# Designing a minibinder against RNA 2',3'-cyclic phosphodiesterase

The target is a bacterial RNA 2',3'-cyclic phosphodiesterase.

Target sequence: MSKPNWFVGIPIPGVELAARIPEPPSGIRRFHAQDLHLTVAFLGTCGEERARAGWDALVWTVPALDVTFGAIVPMGNPRRYSALSAVLDEGRDAVEAAMTASRDAICDAAGAARELRPAKAHVTVARPARSTTDGERRLALRWASAIDLRGVRVRLSEAALYTWNDDRASRLFRAVATRAFPP

Starting binder: DEEFAFGLDEEDVRWFKKEFDELKENYDLDDRQILKQLLYAYSGNDNDIDQEEVEEFVEELLEIMKRMR

Structure prediction before any mutation:
């Protein structure tokens, strides 16, 4: 039986963003609006006790802010990606700086591996299945390239400790703790 | 085998090899830890990915990379 992942993230108020994401082509699953988030620190299968230790180590000094989104792009290799994500535009630098400043302490406290790559502020909106074909992945890139997120502006105002939802058919993730950004 | 290795072809494996060699030179981490980081970078890791699948992919990629040396 698969063990749930844990992570610290920022919930994305997703109604307007999700409304811009049309039905994807075959082999692609669109995230539910309530699953949209930006990851600060991935903790893997560390378990709840260690995840809460990581959560307690979160130091986030950036006040609530509005962000906008750029294009939806494949994360990593465009031929074999496992995520299609909107990269932040306005607000990106502030969010990435806060991620960089906070994520190592969270990972260390949880006993999870640190991320070696630079912070990249992005929101996954859809992903292929493991069985999704190369053709389906290519069609999905065309689908993603046609999505226009201009004008979507959301307010980031809290961090959350996330794990897998119990009923993953309805939602992928659930927040088990939240903390408002500073004023 | 495309199904076991996310359908990787020679170009994909060459990318992994290049990135792996660069990280190995700069970090004192074991090979599997490096490949996990690269898988997350390559796939755009999503928090809903089963970590047992990640481990299986890492082992398969190690075997493929050994055959290219």
């Amino acid at each position: 039986m698969s063990k749930p992942n844990w992570f610290v993230g920022i919930p994305i108020p997703g109604v307007e963003l999700a409304a811009r994401i049309p039905e994807p082509p075959s082999g692609i699953r669109r995230f539910h609006a309530q699953d949209l988030h930006l990851t600060v620190a991935f903790l893997g299968t560390c378990g709840e006790e260690r995840a809460r230790a990581g959560w307690d180590a979160l130091v986030w000094t950036v006040p609530a802010l509005d962000v906008t989104f750029g294009a939806i792009v494949p994360m990593g290799n465009p031929r074999r990606y496992s995520a299609l994500s909107a990269v932040l535009d306005e607000g990106r630098d502030a969010v990435e700086a806060a991620m960089t400043a906070s994520r190592d302490a969270i990972c260390d406290a949880a006993g999870a591996a640190r991320e070696l790559r630079p912070a990249k502020a992005h929101v996954t909106v859809a992903r292929p299945a493991r069985s999704t074909t190369d053709g389906e992945r290519r069609l999905a890139l065309r689908w993603a390239s046609a999505i226009d997120l201009r004008g979507v502006r959301v307010r980031l105002s809290e961090a959350a400790l996330y794990t897998w939802n119990d009923d993953r058919a309805s939602r992928l993730f659930r927040a088990v703790a939240t903390r408002a950004f500073p004023p | 085998d495309e199904e076991f290795a996310f359908g990787l072809d020679e170009e994909d494996v060459r990318w992994f090899k290049k990135e792996f060699d660069e990280l190995k030179e700069n970090y004192d981490l074991d090979d599997r830890q490096i490949l996990k980081q690269l898988l997350y970078a390559y796939s755009g890791n999503d928090n809903d990915i089963d970590q047992e699948e990640v481990e299986e992919f890492v082992e398969e990629l190690l075997e493929i990379m050994k055959r290219m040396r």

All structures and binding effects here are computed rather than measured.

## Step 1: D12E, N47H, E52Q

Problem: Which way does predicted binding move with binder substitutions D12E, N47H and E52Q?

Solution: Sharply downward, so the starting design stays. The variant has no reliable pose. Binder D12 had paired with target R79 and R80, while binder N47 lay against target F7 and F173 and hydrogen-bonded to H37 and T39. A histidine ring may fit that enclosed site poorly, but no substitution is isolated.

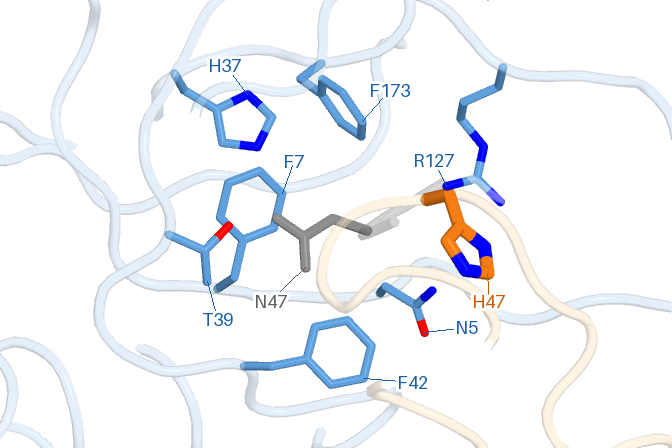
N47H near target F7, H37, T39 and F173, with the old side chain gray, the new one orange and target residues blue. The close-ups each come from a single predicted structure, whose polar contacts are dashed; the text follows the consensus of the predictions, so the two can differ.

## Step 2: L8Y, A41D, Y42N

Problem: Can L8Y, A41D and Y42N be ordered without worrying about a predicted loss of binding?

Solution: Yes, predicted binding improves, and all three carry forward. Binder Y8 rests against target R80, which leucine only grazed. In helix 2, binder D41 gains a salt bridge to target R117, despite nearby E115. Binder N42 trades tyrosine's packing for hydrogen bonds to the target backbone at N77, S82 and A83. Any of these could contribute.

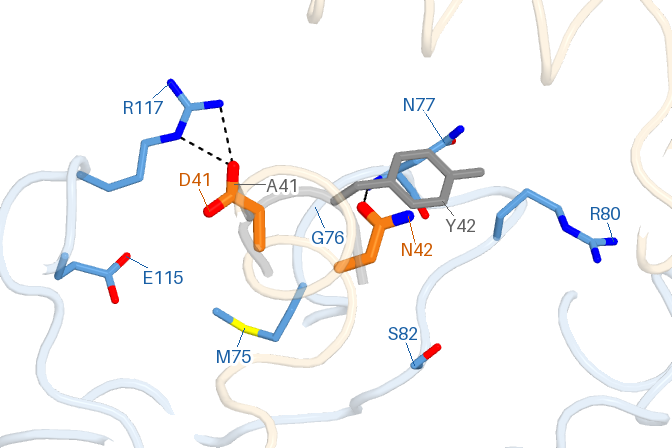
Y42N and A41D with target N77, R80, S82, E115 and R117.

## Step 3: Q51E

Problem: Is Q51E predicted to be affinity-enhancing, affinity-reducing or neutral?

Solution: Strongly affinity-reducing in the model, so it is dropped. In helix 3, binder Q51 lay against target F42 and T45. Glutamate hydrogen-bonds to T45 but leaves F42. The shapes are similar, so the likely cost is placing a negative charge beside an aromatic face.

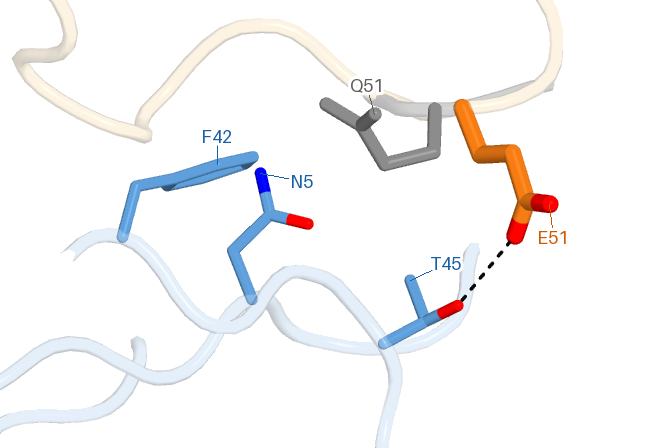
Q51E with target N5, F42 and T45.

## Step 4: L23Y

Problem: Against the best design so far, is L23Y predicted to be better, worse or a tie?

Solution: About a tie, and leucine stays. Binder L23, in helix 1, touches target R117. Tyrosine adds a hydrogen bond there and reaches target L116, but binder L29 loses its contact with L116. The gains and loss may cancel.

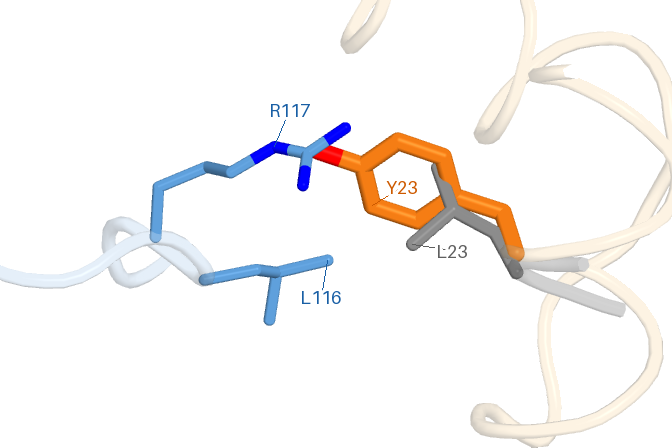
L23Y with target L116 and R117.

## Step 5: D9P, N47S, E53L

Problem: Would D9P, N47S and E53L give a stronger or weaker predicted binder?

Solution: Much weaker in the model, and none is kept. Proline removes binder D9's salt bridge to target R79. The shorter binder S47 keeps most of asparagine's contacts but misses the hydrogen bond to target T39. These losses may outweigh binder L53's new contact with target R130.

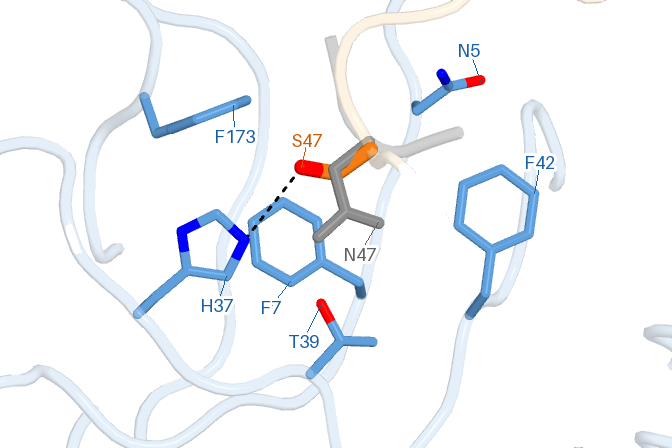
N47S with target F7, H37, T39 and F173.

## Step 6: D48S

Problem: In which direction does D48S move predicted binding?

Solution: Upward, making this the best design so far. Binder D48, in the loop after helix 2, formed a salt bridge with target R127. Serine hydrogen-bonds there instead, sits against target L172 and F173, and bonds through its backbone to target R168. Binder G44 also gains a backbone bond to target T124. A small, neutral side chain plausibly settles better beside these hydrophobic residues.

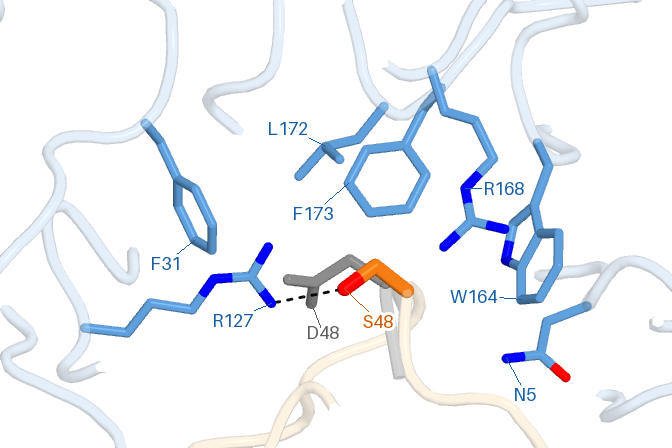
D48S with target R127, R168, L172 and F173.

## Step 7: E2I, D12E, F57Q

Problem: Is predicted binding safe if E2I, D12E and F57Q are ordered together?

Solution: Yes, binding is expected to improve, and all three are kept. In helix 1, binder D12 engaged target N77, R79 and R80. The longer glutamate forms salt bridges with target R80 and R130 instead. Binder I2 and Q57 make no lasting target contact, so E12 is the most visible explanation, though it is not isolated.

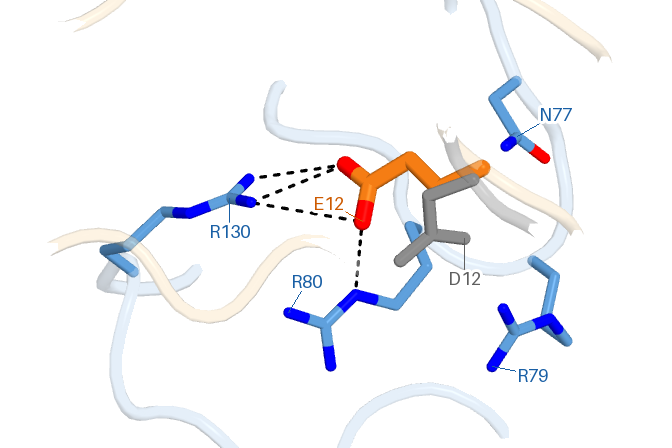
D12E with target N77, R79, R80 and R130.

## Step 8: S43A

Problem: Classify the predicted effect of S43A on affinity: enhancing, reducing or neutral.

Solution: Reducing, by a large predicted margin, so serine stays. Binder S43, at the end of helix 2, hydrogen-bonds through its backbone to target R127. Alanine loses that bond and only brushes target S82 and A83. Since alanine has the same backbone, the hydroxyl may matter indirectly, by shaping the turn.

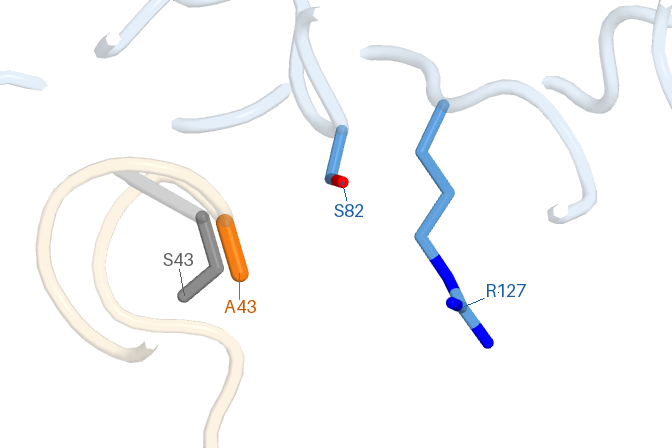
S43A with target S82 and R127.

## Step 9: E3L, Y27H, Y40R

Problem: Tag the prediction for E3L, Y27H and Y40R as better, worse or a tie.

Solution: Far worse, and the set is discarded. Binder position 3 stays clear of the target. Binder H27 still touches target L116 but lacks tyrosine's bond to its backbone. Binder R40 keeps target F42 but loses the contact tyrosine made with E115. Arginine may be a poor substitute for a ring on this arginine-rich target.

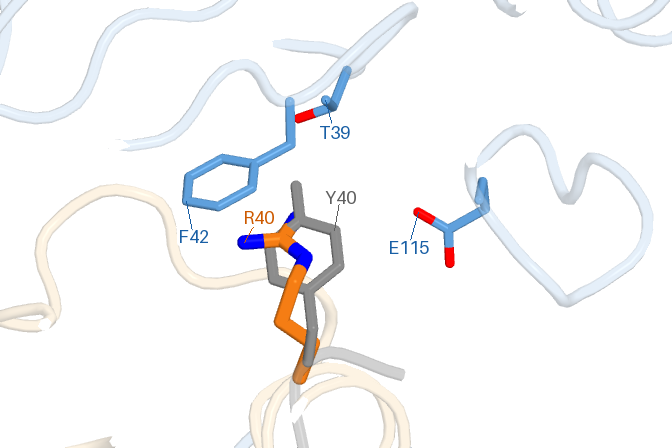
Y40R with target T39, F42 and E115.

## Step 10: Y27H, S43A, D50P

Problem: With Y27H, S43A and D50P, is the modelled binder stronger or weaker?

Solution: Much weaker, by prediction, so nothing carries forward. Binder H27 and A43 again lose their bonds to target L116 and R127, respectively. Binder P50 exchanges a hydrogen bond to target S2 for packing against S2 and W164. S43A was costly alone and could account for the drop.

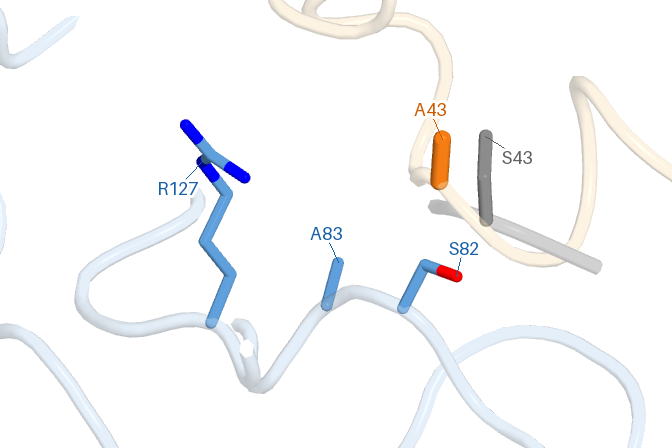
S43A with target S82, A83 and R127.

## Step 11: N42Q, G44L, D50G

Problem: Where do N42Q, G44L and D50G take predicted binding?

Solution: Far downward, with no dependable pose, and the set is rejected. Binder N42 had bonded to the backbone of target N77, and binder D50 to target S2. Binder G44 came close enough for backbone bonds to target H122 and T124. Leucine may not fit there, although the other substitutions could share the blame.

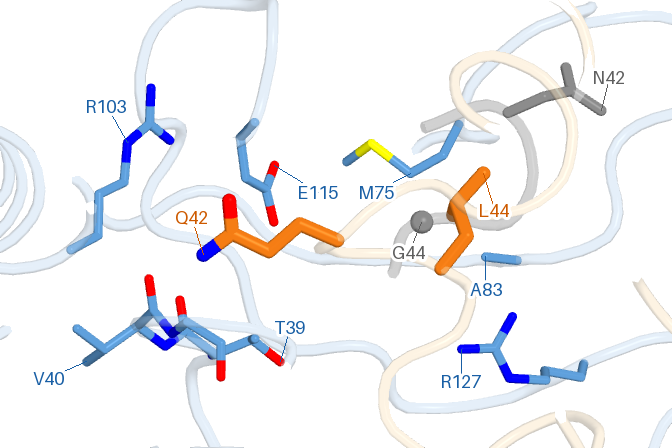
N42Q and G44L laid onto the earlier design's pose, with target T39, M75, A83 and R127.

## Step 12: E12N, E19L, L38F

Problem: Can E12N, E19L and L38F be ordered with no expected loss of binding?

Solution: No, predicted binding falls steeply, and none is kept. Binder N12 hydrogen-bonds to target N77 but gives up the salt bridges to R80 and R130. Binder L19 loses the bridge to target R117, which binder F38, like leucine, merely grazes. Stripping acids from helix 1 probably leaves these arginines poorly matched.

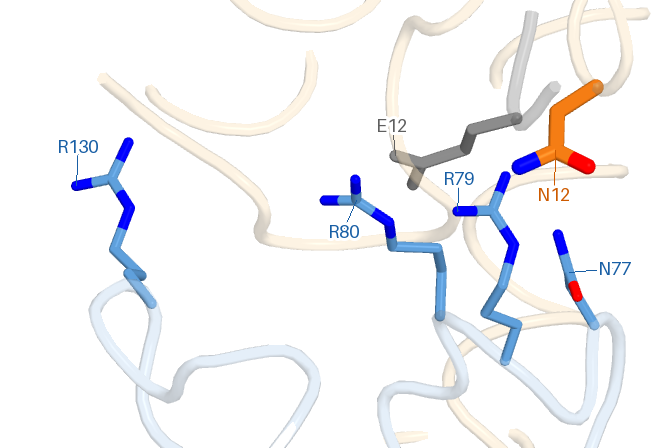
E12N with target N77, R79, R80 and R130.

## Step 13: F6Y, Y8F, I49E

Problem: Do F6Y, Y8F and I49E enhance, reduce or preserve predicted affinity?

Solution: They reduce predicted affinity and are dropped. Both aromatic swaps retain their contacts with target R130. Binder E49 keeps its backbone bond to target N5 and adds a salt bridge to R127. The substituted residues' contacts do not explain the decline, though binder N47 loses its bond to target H37.

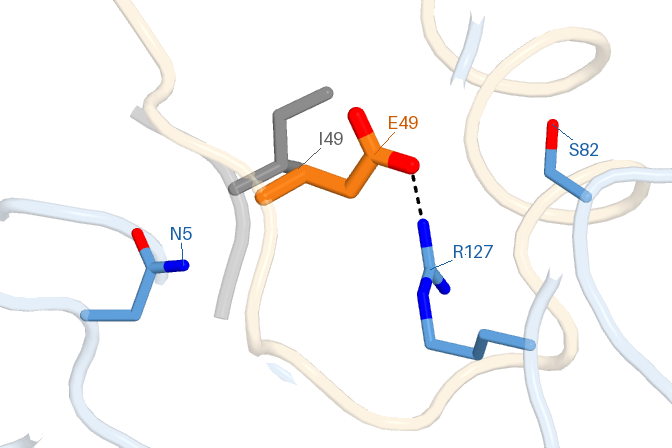
I49E with target N5, S82 and R127.

## Step 14: Y27H

Problem: Better, worse or tie: what is predicted for Y27H alone?

Solution: Roughly a tie, so tyrosine stays. Histidine in this binder loop still rests against target L116 but loses the hydrogen bond to its backbone. That bond appears dispensable, suggesting that the accompanying substitutions drove the losses in steps 9 and 10.

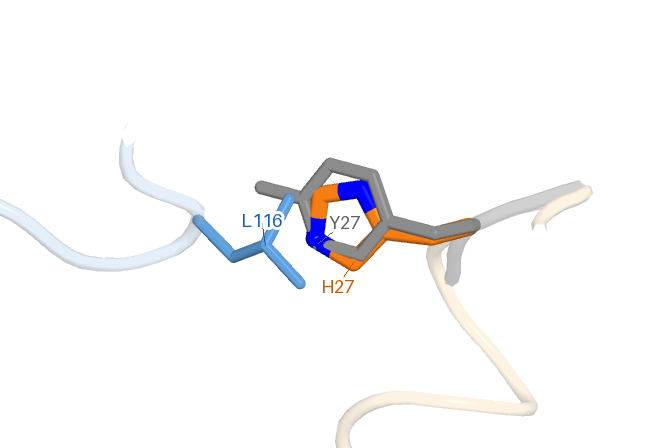
Y27H with target L116.

## Step 15: E12R, E19Q, N47Q

Problem: Would you expect a stronger or weaker binder from E12R, E19Q and N47Q?

Solution: A much weaker predicted binder, which is set aside. Binder R12 loses glutamate's salt bridges and brings positive charge beside target R80. Binder Q19 replaces a salt bridge to target R117 with a hydrogen bond. Binder Q47 keeps asparagine's contacts, although the pose shifts. Poorer charge matching is a plausible cause.

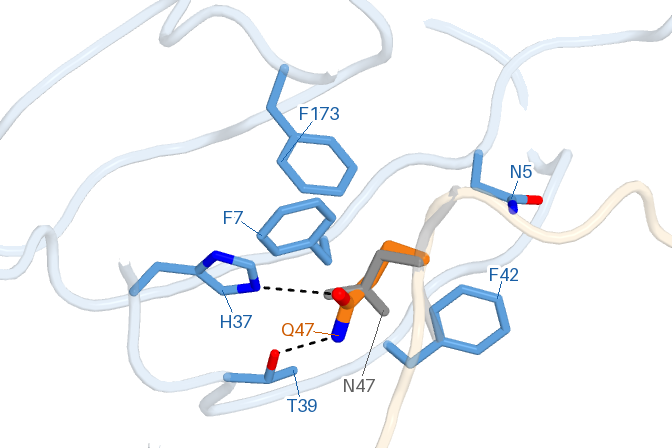
N47Q with target F7, H37, T39 and F173.

## Step 16: E12D, D41G, N47G

Problem: Which way does predicted binding go with E12D, D41G and N47G?

Solution: Steeply downward, and none is retained. Binder D12 pairs with target R79 in place of R80 and R130, while position 41 stays marginal near target R117. Binder G47 keeps only backbone bonds, losing the contacts with target F7, H37, T39, F42 and F173, and the pose moves. Emptying that pocket probably contributes.

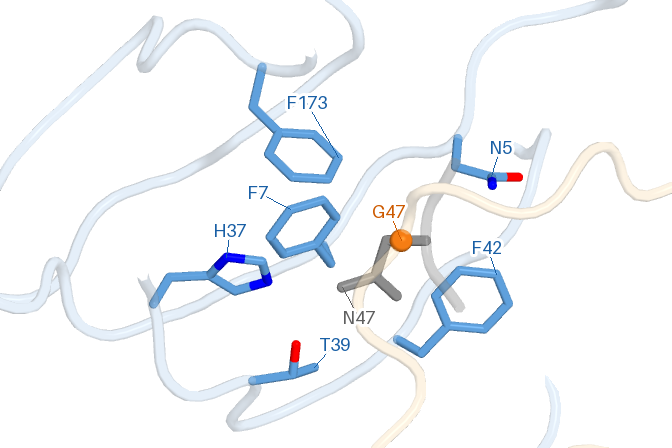
N47G with target F7, H37, T39, F42 and F173.

## Step 17: E12R, D41E, D46A

Problem: Could E12R, D41E and D46A be ordered without concern for predicted binding?

Solution: No, a large drop is predicted, and the set is discarded. Binder R12 finds target D134 and binder E41 pairs with target R117. However, position 12 loses its bridges to target R80 and R130, and binder A46 loses aspartate's bridge to target R127. The new pairs apparently do not compensate.

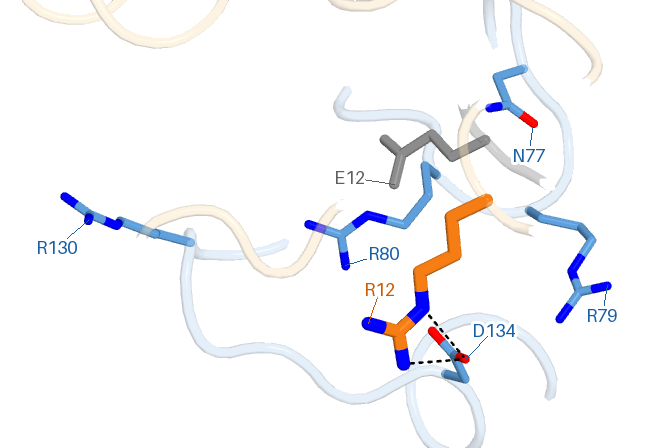
E12R with target R79, R80, R130 and D134.

## What this target wants from a binder

The best design comes from step 7 and carries E2I, L8Y, D12E, A41D, Y42N, D48S and F57Q. Its predicted binding is far better than the starting design's, with a confidently modelled interface.

Final binder: DIEFAFGYDEEEVRWFKKEFDELKENYDLDDRQILKQLLYDNSGNDNSIDQEEVEEQVEELLEIMKRMR

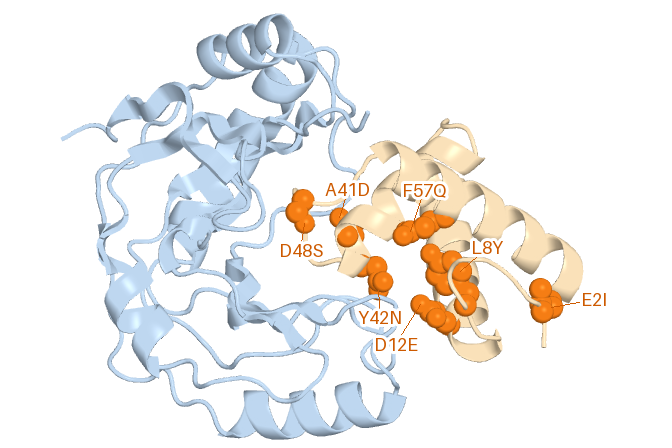
The final complex, with the target pale blue, the binder pale orange and side chains that differ from the start as orange spheres.

The predictions favor a closely fitted segment from binder position 42 to 51. Small side chains suit S43, G44 and S48, and a neutral amide suits Q51 beside target F42. Binder N47 fills the pocket of target F7, H37, T39 and F173. Every variant replacing it fared badly, though always with other substitutions present.

Around this segment, the predictions favor acids facing the target's arginines: binder D9 and E11 at R79, E12 at R80 and R130, E19 at R117, and D46 at R127. This evidence comes from contacts and grouped substitutions. Binder Y40 supplies a ring against target F42, while positions 23 and 27, near target L116, tolerate some variation.

The clearest changes to avoid are S43A and Q51E, with bulk at binder position 44 and arginine at 12 or 40 also suspect. Extra salt bridges are no guarantee: beside target L172 and F173, the predictions prefer serine at binder position 48 to an aspartate that forms one.